# Notebook: a nanobody on an integron gene cassette protein

An aspartate in an exposed strand is the most distinctive feature of this site: a negative charge beside a tryptophan, with hydrophobic residues close by. The target is an integron gene cassette protein, and the binder is a nanobody. Every structure and every outcome here is a computed estimate; nothing has been measured.

Target sequence: MEATAQQVAEWMVSEIQAKGVVHQSDVIAYVRAHFGEAFVFVNERGNASLDKEVKKAFRKLHRGRIAWDRDGFCWGWT

Starting nanobody: QVQLQESGGGLVQAGGSLRLSCAASGSSIRRYVLGWYRQAPGKQRELVAAILSNGIAVYANSVKGRFTISRDNAANTVYLQMNSLKPEDTAVYYCNVNRYYNERWYEDYWGQGTQVTVSS

This is the structural model for those sequences.
Amino acid sequence: MEATAQQVAEWMVSEIQAKGVVHQSDVIAYVRAHFGEAFVFVNERGNASLDKEVKKAFRKLHRGRIAWDRDGFCWGWT
Amino acid sequence: QVQLQESGGGLVQAGGSLRLSCAASGSSIRRYVLGWYRQAPGKQRELVAAILSNGIAVYANSVKGRFTISRDNAANTVYLQMNSLKPEDTAVYYCNVNRYYNERWYEDYWGQGTQVTVSS
Repeated sequence: MEATAQQVAEWMVSEIQAKGVVHQSDVIAYVRAHFGEAFVFVNERGNASLDKEVKKAFRKLHRGRIAWDRDGFCWGWT
Repeated sequence: QVQLQESGGGLVQAGGSLRLSCAASGSSIRRYVLGWYRQAPGKQRELVAAILSNGIAVYANSVKGRFTISRDNAANTVYLQMNSLKPEDTAVYYCNVNRYYNERWYEDYWGQGTQVTVSS
């Protein structure tokens, strides 16, 4: 059975809630290993990023409870 | 390289307060995520509080309402105000400064720790 973007986003919200602060690089590594490469792409700068459908589902799920830190490349559970 | 020095630990009665400080040297902490972690005997190190580079604070559930993390970028220092201390807060408290740019490049600095002991 293939994972969905919704399932990835649900895991992300749960992980961030449990740990408080989670780095994007750790999320990408886990997503590759446990959900599959389809949810990760390499952008034009050579950096891995999450698929747009994962990001969309993620924003909908956390409803502002999770903050992004652009300079720290991490999420925090507020 | 960033070097970190914690201070402010000690012995305190339950219900008391302590303020931890972590002075950073070597580089500005402005763009870093700053945190306090603790490790009690026989337990894994756990997040107590973090403050993001944009100023948003994150707390473990066990300390919400009692502890306050703050940063002073001009002083290159992070603080943890600990109020209403309980015996279960007894641990070594570690300062952390980190920034993760991508999968292969990150900076992660730790202090040596300061002991906090809360007695009945």

The aspartate is the target's D69. In the starting model the binder's S53, in CDR2, holds it with both a backbone and a side-chain hydrogen bond. Nearby in CDR2, the side chain of N54 bonds to the backbone of the target's W68, I56 rests against A67, and L52 lies on D69. CDR3 covers the other side: N98 bonds to the target's H23, Y100 leans on H23, Y101 meets F73, and E103 pairs with R32. From CDR1, R31 forms a salt bridge with D71.

Each round edits the best design so far, called the reference.

## Round 1: I56→F, Y100→F

Carrying I56→F and Y100→F, the binder is predicted to attach less firmly, so the reference stays. I56 sits in CDR2 against the target's A67, and Y100 in CDR3 against H23. The variant has no reliable modelled pose, so its new contacts are unknown. Isoleucine's compact, branched shape may suit small A67 better than a flat ring does, but the two edits are not separated.

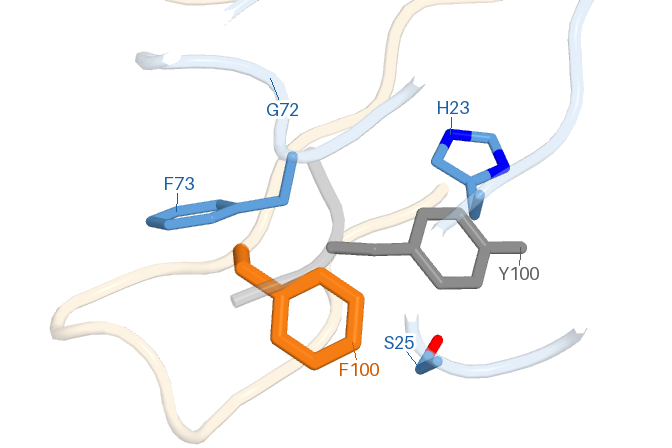
Y100→F laid onto the earlier design's pose, old side chain gray, new one orange, and target residues H23, S25, G72 and F73 blue. The close-ups each come from a single predicted structure, whose polar contacts are dashed; the description keeps to bonds found in a majority of the models.

## Round 2: S53→H, Y100→I, E103→A

Predicted affinity annotation (S53→H, Y100→I, E103→A): decline from the reference, which is kept. S53 holds D69, Y100 covers H23, and E103, also in CDR3, forms a salt bridge with the target's R32. The variant's pose is too uncertain to read. Alanine carries no charge to pair with R32, which may be part of the loss; three edits together leave the share of each open.

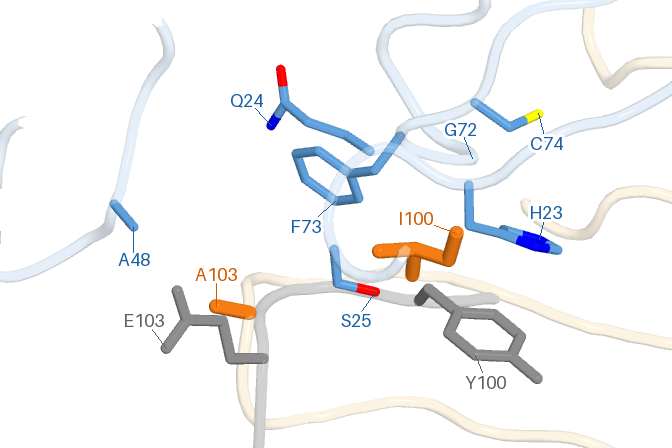
Y100→I and E103→A laid onto the earlier design's pose, near target residues H23, A48, G72 and F73.

## Round 3: W105→K, Y106→V

Binding strength for the W105→K, Y106→V variant is predicted to be higher than for the reference, and the variant becomes the new reference. Neither CDR3 position has a steady target contact before or after. Elsewhere, N54 now also touches D69, Y100 reaches F73, and the side chain of K64 bonds to the backbone of T78. In exchange, R31 and R99 let go of D71. These shifts do not clearly explain the gain.

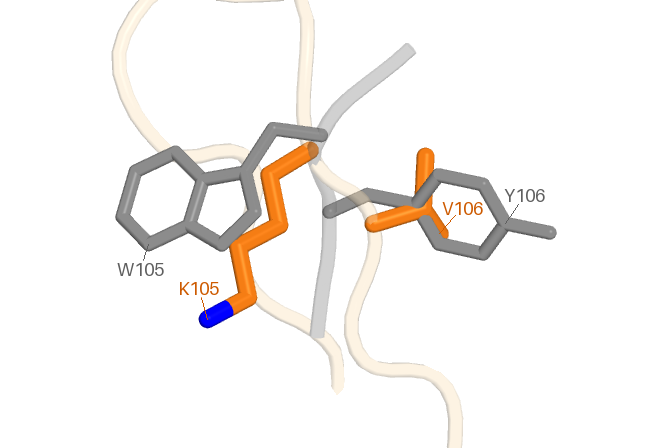
W105→K and Y106→V, with no target residue close enough to be drawn.

## Round 4: I56→W, Y100→L, R104→H

In the I56→W, Y100→L, R104→H variant, recognition of the target is predicted to be far poorer than in the reference, which stands. I56 lies on A67 and Y100 spans H23 and F73, while R104 in CDR3 has no steady contact to lose. No dependable pose exists for the variant. Tryptophan is much larger than isoleucine and may fit badly beside A67, though the drop cannot be pinned on it alone.

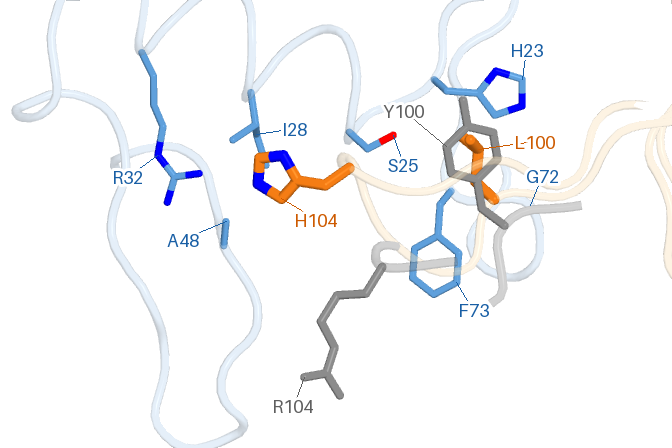
Y100→L and R104→H laid onto the earlier design's pose, near target residues H23, R32, A48 and F73.

## Round 5: N98→K, Y100→A

With N98→K and Y100→A, the predicted affinity of the binder for the target falls, and the reference is unchanged. K98 trades asparagine's hydrogen bond to H23 for contact with that histidine and a salt bridge to the target's D26. A100 still touches H23 but not F73, probably because alanine is so small. R31 and R99 regain D71 and Y101 regains F73, yet N54 loses both W68 and D69, and L52 leaves V21. New charge pairs do not make up the difference.

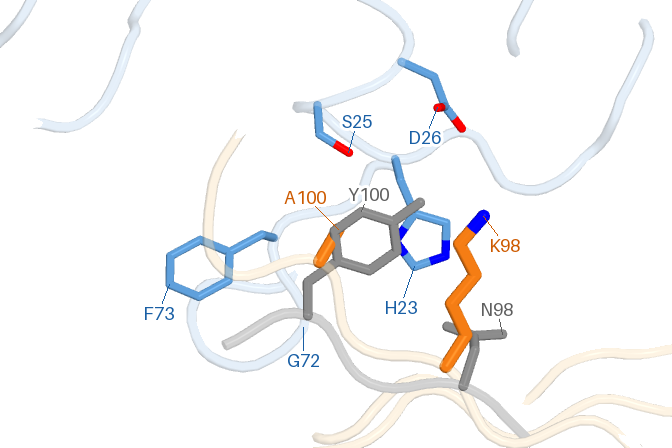
N98→K and Y100→A, with target residues H23, D26, G72 and F73.

## Round 6: A50→G, N54→A, E103→D

Carrying A50→G, N54→A and E103→D, the binder is predicted to attach much less firmly, so the reference stays. In CDR2, A50 only grazes V21, while N54 bonds to the W68 backbone and rests on D69. E103 now lies against N47 and F73. The variant's pose cannot be trusted. Alanine has no side-chain group to replace the hydrogen bond to W68, a likely but unisolated cause.

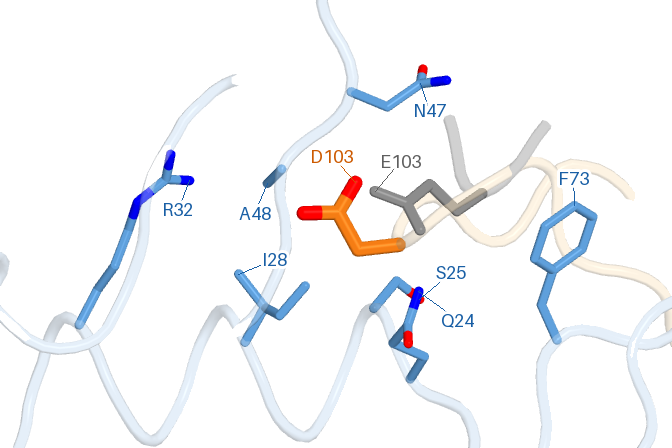
E103→D laid onto the earlier design's pose, near target residues R32, N47, A48 and F73.

## Round 7: L52→I, S53→T, N54→D

Predicted affinity annotation (L52→I, S53→T, N54→D): a large decline from the reference, which is kept. These three neighbours form the heart of CDR2: L52 covers V21 and D69, S53 bonds to D69 and to the backbone of G72, and N54 holds W68. No clear pose emerges for the variant. An aspartate at 54 puts a second negative charge near D69, and repulsion may follow. The round does not show which edit matters.

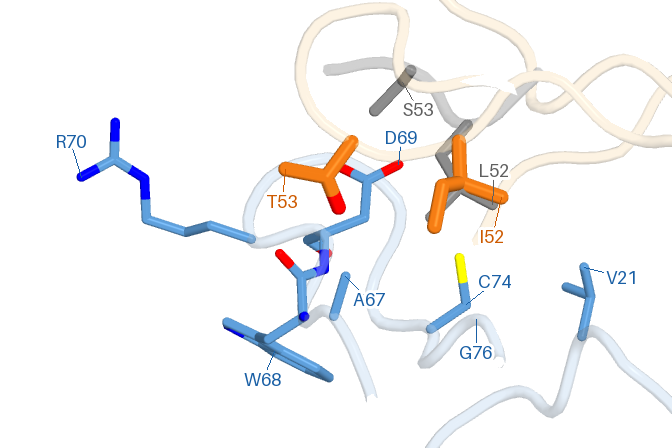
L52→I and S53→T laid onto the earlier design's pose, near target residues V21, W68, D69 and G76.

## Round 8: S53→F, N54→A

Binding strength for the S53→F, N54→A variant is predicted to be lower than for the reference, which remains. S53 gives D69 a backbone and a side-chain bond and reaches the G72 backbone; N54 adds its bond to the W68 backbone. The variant's contacts are not dependable. Neither new side chain can form hydrogen bonds, which probably weakens this polar patch.

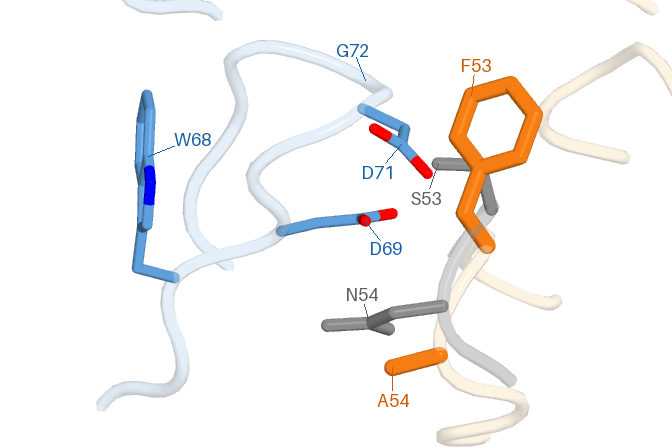
S53→F and N54→A, with target residues W68, D69, D71 and G72.

## Round 9: N98→Q, R104→Q

In the N98→Q, R104→Q variant, recognition of the target is predicted to be poorer than in the reference, which stands. N98 bonds to H23, whereas R104 has no steady contact. The variant's pose is unclear. Glutamine keeps the amide but is longer, so it may not meet H23 in the same way.

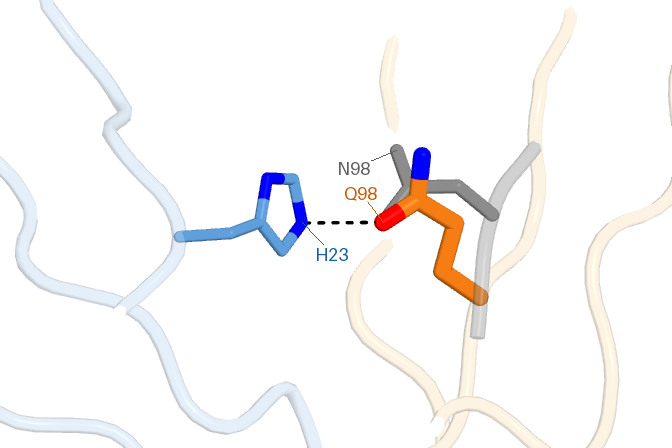
N98→Q, with target residue H23.

## Round 10: A57→E, Y100→P, R104→H

With A57→E, Y100→P and R104→H, the predicted affinity of the binder for the target rises, and this variant becomes the reference. E57, in CDR2, touches nothing steadily, as alanine did before it. P100 gives up H23 but keeps F73 and adds D71 and G72. H104 gains hydrogen bonds to N47 and to the backbone of A48, where arginine had no steady contact. The bond from K64 to T78 is lost. Histidine's polar ring may suit this edge, but the credit cannot be divided among the edits.

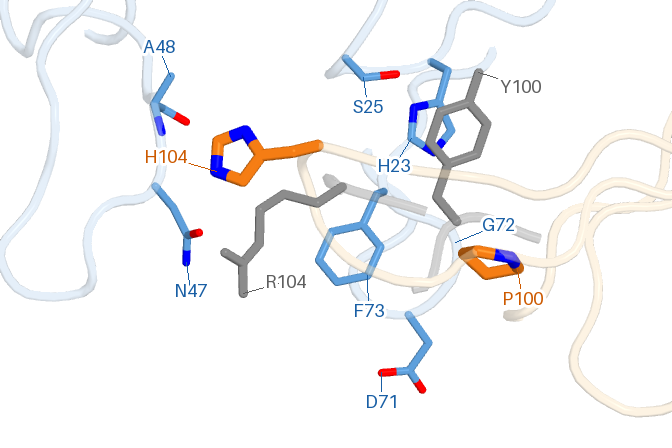
Y100→P and R104→H, with target residues H23, N47, A48, D71 and F73.

## Round 11: S53→P, I56→L

Carrying S53→P and I56→L, the binder is predicted to attach much less firmly, so the reference stays. P53 touches D69 and D71 but makes none of serine's hydrogen bonds, and L56 slides from A67 to G76 and T78. N54 picks up two bonds to D69, while L52 swaps V21 for C74. Proline has no hydroxyl to replace serine's, a probable factor in the loss.

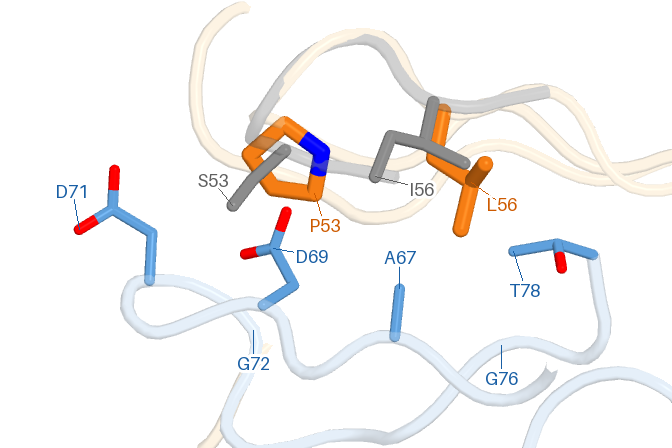
S53→P and I56→L, with target residues A67, D69, D71, G76 and T78.

## Round 12: N54→K, N102→A

Predicted affinity annotation (N54→K, N102→A): a large decline from the reference, which is kept. K54 loses the bond to the W68 backbone and only brushes D69 and D71. N102, in CDR3, had slight contact with H23 and F73, and alanine keeps just the latter. S53 also drops G72, and L52 drops V21, while V58 gains W77. Lysine's positive charge near two aspartates apparently does not repay the lost bond.

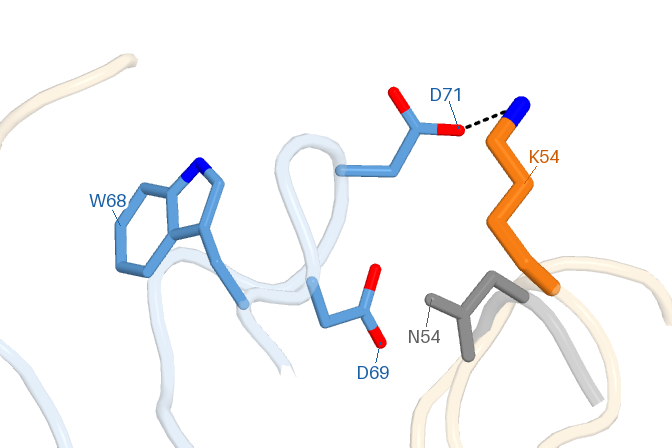
N54→K, with target residues W68, D69 and D71.

## Round 13: S53→T, V106→L

Binding strength for the S53→T, V106→L variant is predicted to be higher than for the reference, and the variant takes its place. T53 keeps both bonds to D69 and rests against it too, though it releases the G72 backbone. L106 settles on H23, which valine only skimmed, and N98 bonds to H23 in the new pose. Leucine's larger hydrophobic side chain may explain the closer contact, but the edits are not separated.

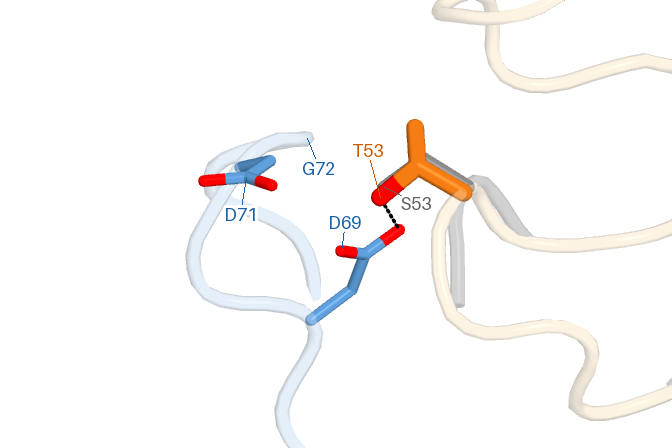
S53→T, with target residues D69, D71 and G72.

## Round 14: A50→M, L52→I, N54→D

In the A50→M, L52→I, N54→D variant, recognition of the target is predicted to be far poorer than in the reference, which stands. A50 skims V21, L52 covers V21 and D69, and N54 holds W68. The new pose is unreliable. L52→I and N54→D also came together in round 7, so suspicion falls on that pair. A negative charge at 54 near D69 is again a plausible reason.

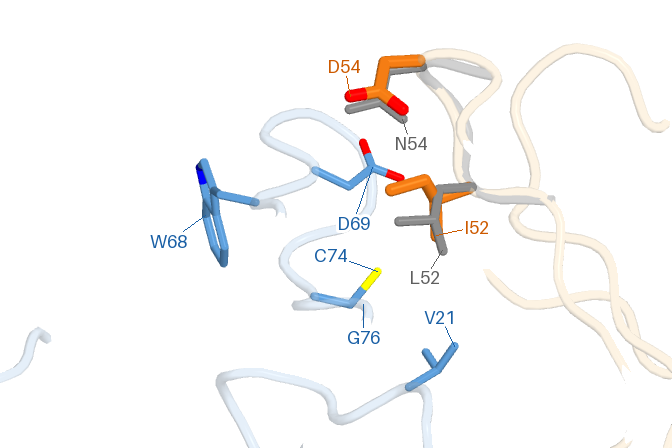
L52→I and N54→D laid onto the earlier design's pose, near target residues V21, W68, D69 and G76.

## Round 15: N98→D, E103→F

With N98→D and E103→F, the predicted affinity of the binder for the target falls, and the reference is unchanged. D98 has no steady contact in place of the bond to H23. F103 touches more than glutamate did, reaching Q24, I28 and A48 as well as N47. The added aromatic surface evidently does not offset the rest, and losing the H23 bond may be why.

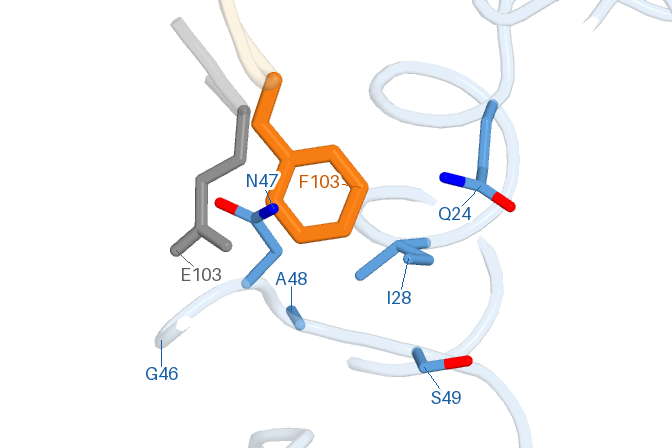
E103→F, with target residues Q24, I28, N47 and A48.

## Round 16: L52→A, I56→Q, E103→V

Carrying L52→A, I56→Q and E103→V, the binder is predicted to attach much less firmly, so the reference stays. L52 covers V21 and D69, I56 rests on A67, and E103 lies against N47. The variant's contacts cannot be read. Alanine offers far less hydrophobic surface than leucine, which may cost cover over V21, though three edits changed at once.

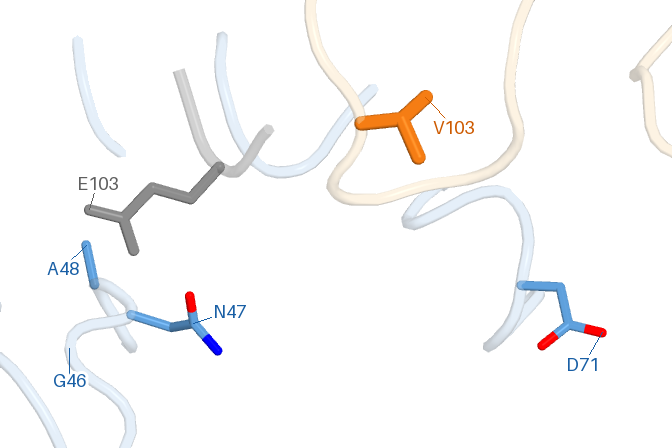
E103→V laid onto the earlier design's pose, near target residues G46, N47, A48 and D71.

## The best design

The round 13 variant is the overall best, predicted to bind far better than the start, with moderate confidence in its interface. It differs at positions 53, 57, 100, 104, 105 and 106.

Final nanobody: QVQLQESGGGLVQAGGSLRLSCAASGSSIRRYVLGWYRQAPGKQRELVAAILTNGIEVYANSVKGRFTISRDNAANTVYLQMNSLKPEDTAVYYCNVNRPYNEHKLEDYWGQGTQVTVSS

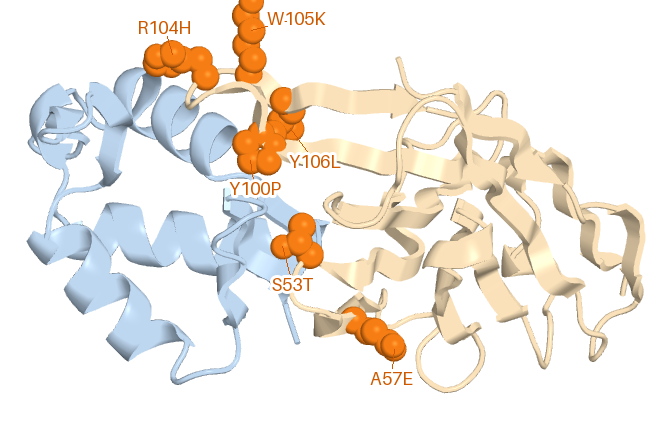
The whole final complex, target pale blue and binder pale orange, with the side chains that differ from the start as orange spheres.

## What this target wants from a binder

The predictions favor a polar CDR2 centre on D69 and W68. Position 53 wants a small hydroxyl side chain: serine serves, and threonine appears in the best design, while histidine, phenylalanine and proline all came with losses. Position 54 favors asparagine; alanine, aspartate and lysine each accompanied a decline. Around that centre, leucine at 52 and isoleucine at 56 supply hydrophobic cover for V21 and A67, and no replacement tried at either helped.

In CDR3, asparagine at 98 is favored for its bond to H23, over lysine, glutamine or aspartate. Proline at 100 and leucine at 106 came with gains, touching F73 and H23 respectively. Glutamate at 103 outlasted every substitute, always tested in company. Histidine at 104 appeared in both a losing and a winning set, so its value is unsettled.

What to avoid is bulk at 53 or 56, charge at 54, and the loss of the hydrogen bonds to D69, W68 and H23. Because most edits came in groups, these are leanings for each position, not proofs.